Q: The target is thiamine phosphate synthase from Parvularcula marina: MAPPMPDIASNVRSLCEAATALRQAAPVWPGALPPFSLVLFTDDRRQADLLSLLREVPEAGDVPPLAVLFRHDGLPAEARRALAAETMAVTKAKGHFFLTARMVLAGADGSHACPSTGFVSWPVHDAAEARIAEEKSADFGFVSPVWPTASHEDAQPLGAENAAALARRMSIPAFALGGMTADSACGLHGLPFYGMGVIGAWSG

The starting minibinder is: SDEERAAYRASLERDLAEKTADLAEVQAEIAERAANGEPPEPESPPNREVTPEDIERFYEKFIAKLRRLLAQ

Here is the predicted structure of the unmutated complex.
Amino acid sequence: MAPPMPDIASNVRSLCEAATALRQAAPVWPGALPPFSLVLFTDDRRQADLLSLLREVPEAGDVPPLAVLFRHDGLPAEARRALAAETMAVTKAKGHFFLTARMVLAGADGSHACPSTGFVSWPVHDAAEARIAEEKSADFGFVSPVWPTASHEDAQPLGAENAAALARRMSIPAFALGGMTADSACGLHGLPFYGMGVIGAWSG
Amino acid sequence: SDEERAAYRASLERDLAEKTADLAEVQAEIAERAANGEPPEPESPPNREVTPEDIERFYEKFIAKLRRLLAQ
Repeated sequence: MAPPMPDIASNVRSLCEAATALRQAAPVWPGALPPFSLVLFTDDRRQADLLSLLREVPEAGDVPPLAVLFRHDGLPAEARRALAAETMAVTKAKGHFFLTARMVLAGADGSHACPSTGFVSWPVHDAAEARIAEEKSADFGFVSPVWPTASHEDAQPLGAENAAALARRMSIPAFALGGMTADSACGLHGLPFYGMGVIGAWSG
Repeated sequence: SDEERAAYRASLERDLAEKTADLAEVQAEIAERAANGEPPEPESPPNREVTPEDIERFYEKFIAKLRRLLAQ
């Protein structure tokens, strides 16, 4: 018997609950908090039919508002921009926020690792990048990689202690990223994370 | 070029208008809660629920950033 098809709606509901639990266990936050605690990262190697997967994501109201962060770095530039625009339309129709990695797209709520006039998020792998996020006037940041990730390989994960130390240095809300699942989020309870970003956990 | 600067400023103005409207929505929720007898929450108590006031501060900080960019 073949394994069951991934249930995107169930995955996303569980992740929303985990992000809420992570946030609620956090001892201290910066004083300004974005309207979402869960960020769904896209990836061209994991998500061959991105739009079909996104259509199964619950609407805001059925779950808390979340953000979709479009990456798909492996696509040629024109195809990447076209898919980003389609992804944005689906995402915003569901009442969720839409961000683009390393590009600016008109109508998007913001960008990641690229300045824009919308919300800006920045990656934080160490103290130097925490300073860069401040210099770039980022509105929030992703501390990564917190846990070992299935996609690679020999990157040294930060672990809970080092990830928390980076989050404490930030003047903006910290989101945990790297190996994040509903289960692994439990390892960060009590630490200063407002939310989390997930890549494989939502899409199966 | 003058065209590139104009497009950038138009983008800033568009984002400012959109996020100002989003802020107004959050402020309406705060006002509704106050009308129902719910006091505002302080900014940073540990282990508390996220409030509309936390989100209001986020939008206000963001809008202030956009205004600084427009003033340049």

A: Every structure and binding outcome here comes from modelling the two proteins together, not from measurement.

Q: The first round swaps K61R and F62N in the binder's second helix. The start has no reliable docked position, so neither old residue has known contacts. Does the pair cost us anything in binding?

A: No, predicted binding gains greatly, and this becomes the reference. Arg61 forms a salt bridge with the target's Asp139, while Asn62 hydrogen-bonds to the backbone of target Thr117 and rests against Gly118 and Phe119. These polar contacts may anchor the helix, though neither swap can be credited alone.

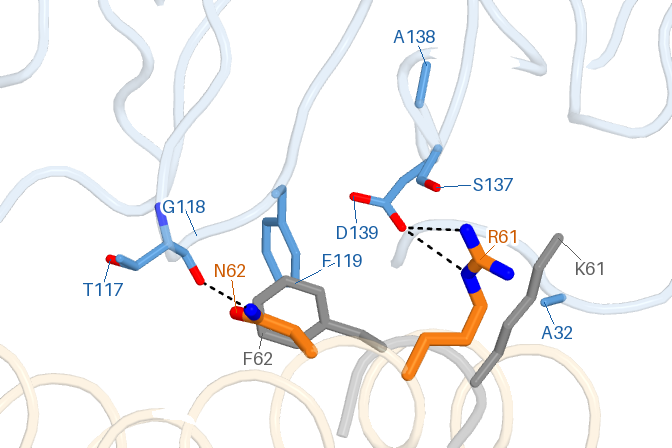
K61R and F62N near target Thr117, Gly118, Phe119 and Asp139, with old side chains gray, new ones orange and target residues blue. The close-ups each come from a single predicted structure, whose polar contacts are dashed; a bond that most other predictions lack is treated as absent in the text.

Q: Binder Asp22, in the first helix, grazes target Phe97. State whether D22Y is favourable or unfavourable.

A: Neither; it looks about neutral in the prediction, so the reference stays. Tyr22 lies against the target's Pro35 and Phe97, natural partners for a ring, but the added contact brings no clear benefit.

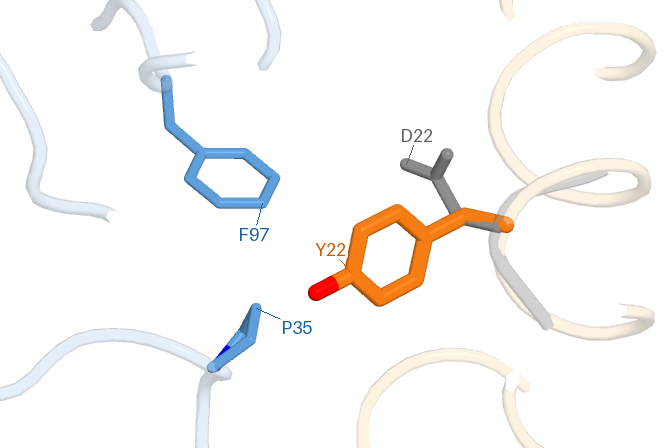
D22Y with target Pro35 and Phe97.

Q: Tyr8, in the binder's first helix, leans on target Thr117. Does Y8L weaken or strengthen the association?

A: It is predicted to weaken it, and is dropped. Leu8 makes no lasting contact, presumably lacking the ring's reach. A new hydrogen bond from binder Asn62 to the target's Gly118 backbone does not compensate.

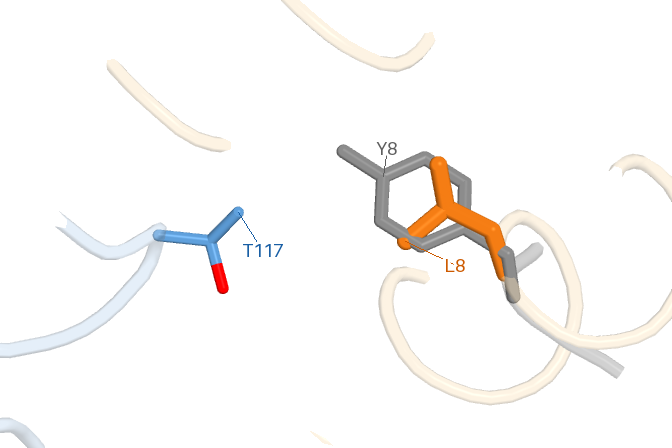
Y8L with target Thr117.

Q: Binder Glu18, in the first helix, forms a salt bridge with target Lys92 but sits near the like-charged Asp109. Binder Arg48, in the loop, touches target Trp29, and Ile55, in the second helix, touches target Pro35. How would binding shift with E18K, R48K and I55R?

A: It would likely weaken sharply, so all are discarded. The model finds no convincing placement. Lys18 would face another positive charge, and Arg55 would put charge on a nonpolar contact, but the blame cannot be divided.

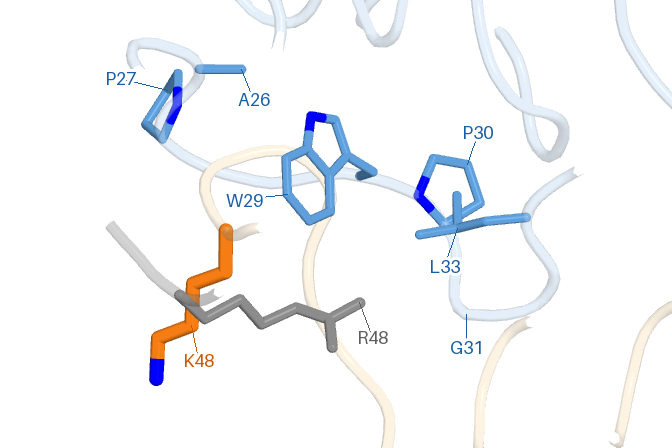
R48K near target Trp29, with the variant laid onto the earlier design's pose.

Q: Now Y8L comes with D15H and Y59W. Binder Tyr8 touches target Thr117, Asp15 in the first helix lies near the target's similarly charged Asp109, and Tyr59 in the second sits on target Pro35 and Phe119. Do these compromise binding relative to the reference?

A: Yes, severely in the prediction, and none is kept. Docking becomes uncertain. Y8L alone is milder, so the others probably add harm, perhaps through tryptophan's bulk.

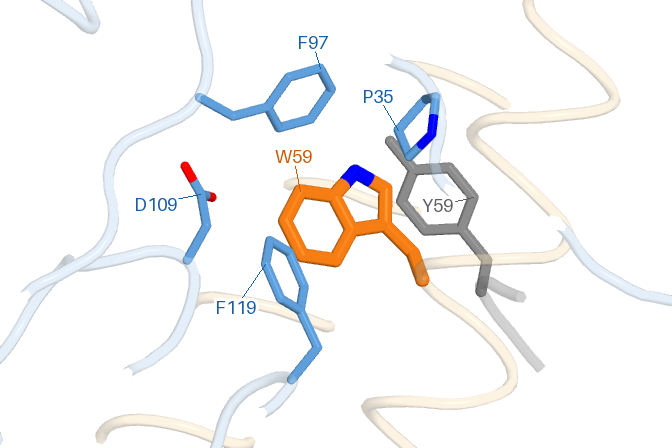
Y59W with target Pro35, Phe97, Asp109 and Phe119.

Q: In the binder's first helix, Ser11 brushes target Ala106, while Lys19 hydrogen-bonds to the target's Asp109 backbone and lies on Phe119. Binder Asn62 holds the target's Thr117 backbone. Do S11I, K19L and N62E cost us anything?

A: Yes, much predicted binding is lost, along with any dependable pose, so the reference stands. Leucine cannot donate lysine's side-chain hydrogen bond, though any of these swaps could be responsible.

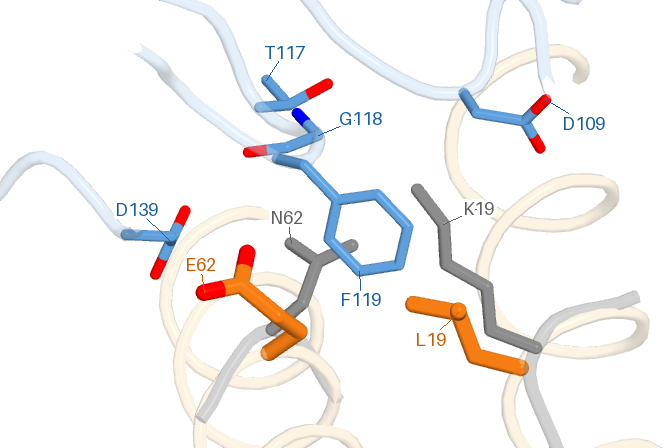
K19L and N62E near target Asp109, Thr117 and Phe119, with the variant laid onto the earlier design's pose.

Q: Take N62E alone, replacing the binder asparagine that meets target Thr117, Gly118 and Phe119. State whether it is favourable or unfavourable.

A: Strongly unfavourable in the model, and it is rejected. This swap suffices to leave the pose unresolved. Glutamate is longer, cannot donate a hydrogen bond to a backbone carbonyl, and would bring negative charge near the target's Asp139, all plausible causes.

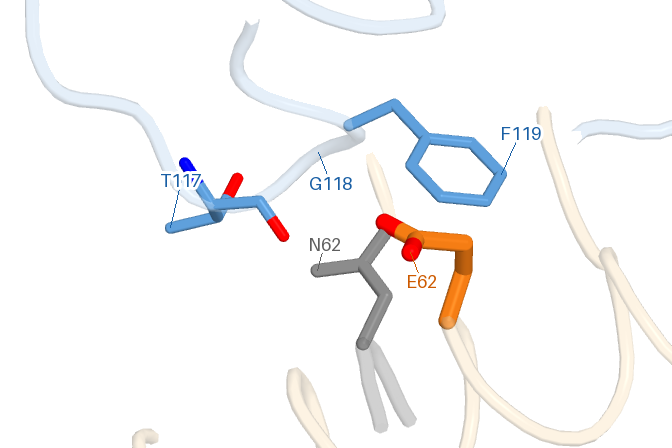
N62E with target Thr117, Gly118 and Phe119.

Q: In the binder's loop, Asn47 skims target Gln24 through Pro27, and Glu49 skims Trp29. Binder Asn62 still bonds to the target's Thr117 backbone. Does the N47R, E49A and N62Q variant weaken or strengthen the association?

A: It weakens the predicted association greatly and is set aside. Arg47 bonds to the backbone of target Ala25, and Ala49 makes no stable contact. Gln62 touches target Phe119 but bonds to Asp139 instead of Thr117. Elsewhere, binder Asp15 gains a bond to target Thr117, Lys65 trades the target's Ser116 backbone for Asp139, Lys19 loses target Asp109, and Phe58 loses target Phe140. The longer amide may disturb the fit, although the loop swaps could contribute.

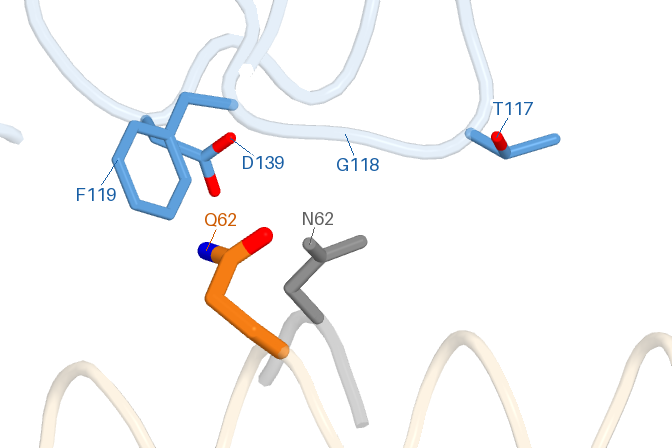
N62Q with target Thr117, Gly118, Phe119 and Asp139.

Q: Val50, in the binder's loop, nestles against target Arg23, Trp29, Leu33 and Tyr194. Phe58, in its second helix, contacts target Ala32 through Pro35, Phe119, Asp139 and Phe140. How would binding shift with V50I and F58N?

A: It would likely weaken drastically, so neither is retained. No trustworthy pose remains. Replacing such a widely engaged ring with a small polar group is the likelier cause, but isoleucine might also crowd its site.

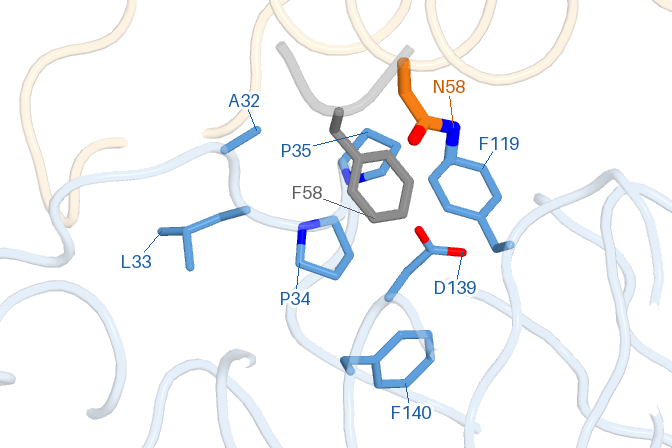
F58N with target Leu33, Pro35, Phe119 and Phe140.

Q: Binder Lys19 engages target Asp109 and Phe119, and Arg48 touches target Trp29. Asp54, in the binder's second helix, rests on target Leu33 and shares a backbone hydrogen bond with it. Do K19L, R48G and D54E compromise binding relative to the reference?

A: Yes, heavily by prediction, and they go no further. The binder has no settled position. Losing the lysine's bond and the arginine's packing could both matter, but no swap is isolated.

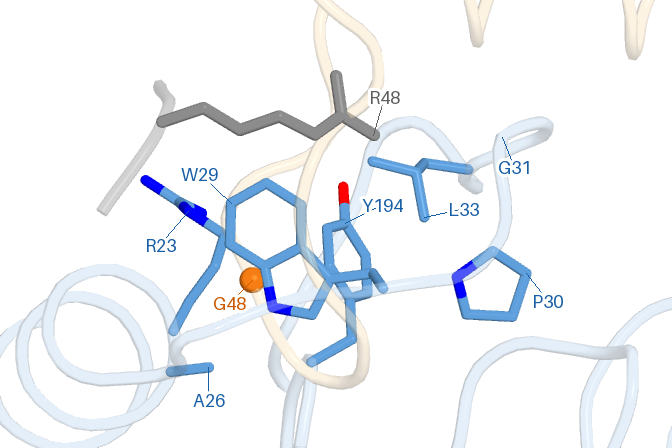
R48G near target Trp29, with the variant laid onto the earlier design's pose.

Q: The binder's loop residues Pro45 and Asn47 lightly touch target Pro27 and the Gln24 stretch, respectively, while its Asp54 sits on target Leu33. Do P45V, N47G and D54Q cost us anything?

A: No, predicted binding improves, making this the reference. Val45 and Gly47 only graze target Val28 and Gln24. Gln54 keeps the Leu33 contacts and adds a hydrogen bond to the target's Trp29 backbone, while binder Glu49 gains one to target Gln24. Glutamine's reach and ability to donate may help, as may a more flexible loop.

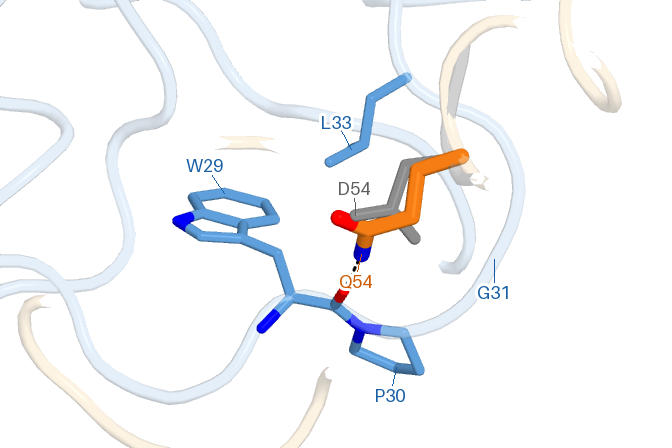
D54Q with target Trp29, Pro30, Gly31 and Leu33.

Q: Binder Asp15 now just brushes target Thr117. State whether D15E is favourable or unfavourable.

A: Favourable in the prediction, and it joins the reference. Glu15 rests on target Thr117 and hydrogen-bonds to both it and the Gly118 backbone. Binder Gly47 also gains a backbone bond with target Gln24. The charge is unchanged, so the extra length probably explains the gain.

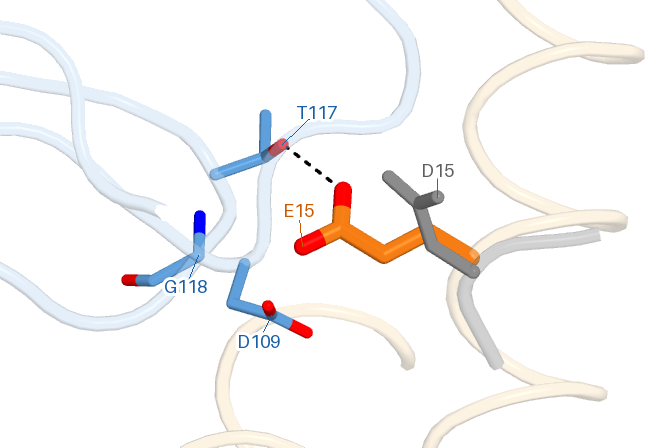
D15E with target Asp109, Thr117 and Gly118.

Q: In this reference, binder Asp22 has no persistent target contact. Does D22Y weaken or strengthen the association here?

A: It strengthens the modelled association and is carried forward. Tyr22 again meets target Pro35 and Phe97, and binder Lys19 now also lies against target Asp109. The ring has the same partners as when it looked neutral, so they don't explain the difference; the intervening swaps may let it contribute more.

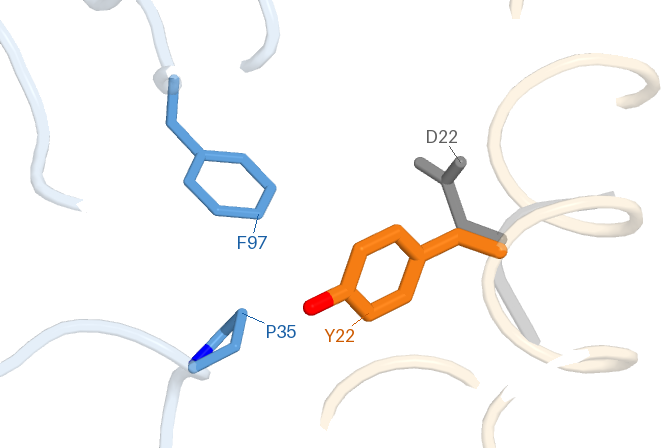
D22Y with target Pro35 and Phe97.

Q: Binder Tyr59 covers target Pro35 and Phe119. How would binding shift with Y59T?

A: It would likely weaken greatly, so tyrosine stays. The model can no longer place the binder with assurance. Threonine is probably too small to cover this nonpolar patch; the earlier tryptophan came with other swaps, so it cannot show whether larger rings fit.

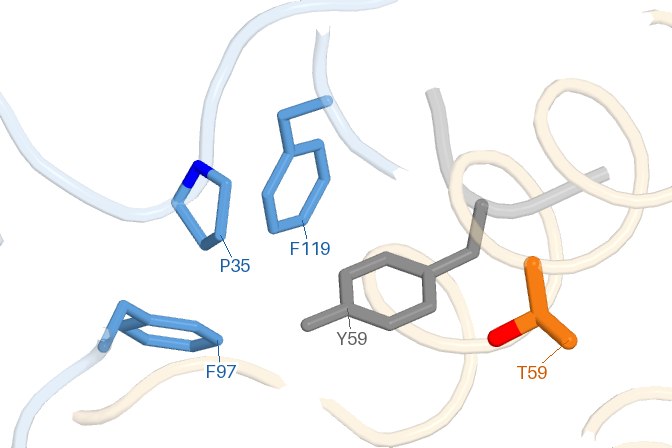
Y59T with target Pro35, Phe97 and Phe119.

Q: Glu43, in the binder's loop, skirts target Val28 through Gly31. Does E43R compromise binding relative to the reference?

A: Yes, the predicted loss is large, and the swap is dropped. Arg43 settles on target Pro30, binder Glu49 picks up target Thr20 and Pro64, and binder Val50 reaches target Pro35. However, binder Tyr22 loses both its partners, and Lys19 stops packing against target Asp109. The charge reversal seems to shift the binder at the first helix's expense.

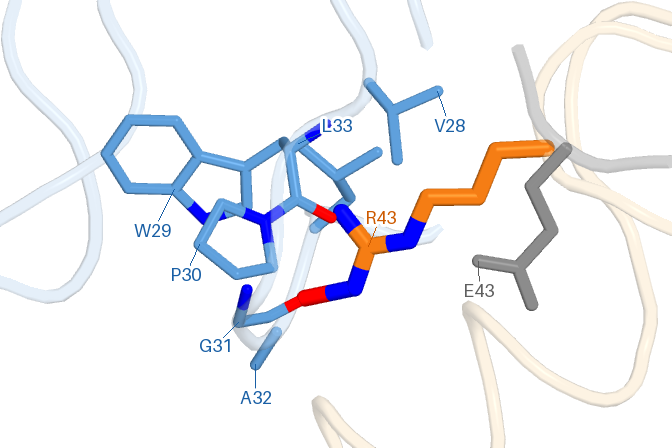
E43R near target Trp29 and Pro30, with the old binder laid onto the new pose.

Q: Which design is best overall?

A: The one carrying K61R, F62N, P45V, N47G, D54Q, D15E and D22Y, with a confidently modelled interface and far better predicted binding than the start: SDEERAAYRASLERELAEKTAYLAEVQAEIAERAANGEPPEPESVPGREVTPEQIERFYERNIAKLRRLLAQ

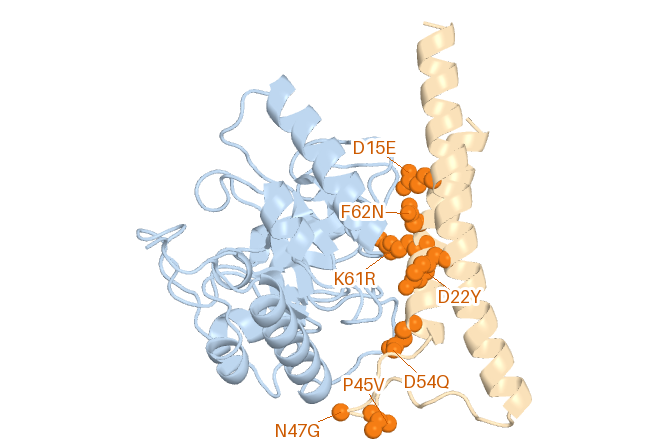
The final complex, with the target pale blue, the binder pale orange and side chains that differ from the start as orange spheres.

Q: What does this target want from a binder?

A: The predictions favour aromatic rings at binder positions 22, 58 and 59 over the target's patch of Pro35, Phe97 and Phe119, supported by nonpolar Val50 and Ile55. Binder Tyr8, Leu12, Leu66 and Leu69 gather around target Thr117.

They also favour polar side chains of suitable length to meet exposed backbone: binder Glu15, Asn62 and Lys65 along target Ser116 to Gly118, Lys19 at target Asp109, and Gln54 and Arg57 at target Trp29 and Gly31. Binder Glu18 and Arg61 supply opposite charges for target Lys92 and Asp139.

Single swaps argue against leucine at binder position 8, arginine at 43, threonine at 59 and glutamate at 62. Combined swaps suggest, less firmly, keeping Glu18, Lys19 and Phe58. An extra contact is not expected to pay if it displaces established ones.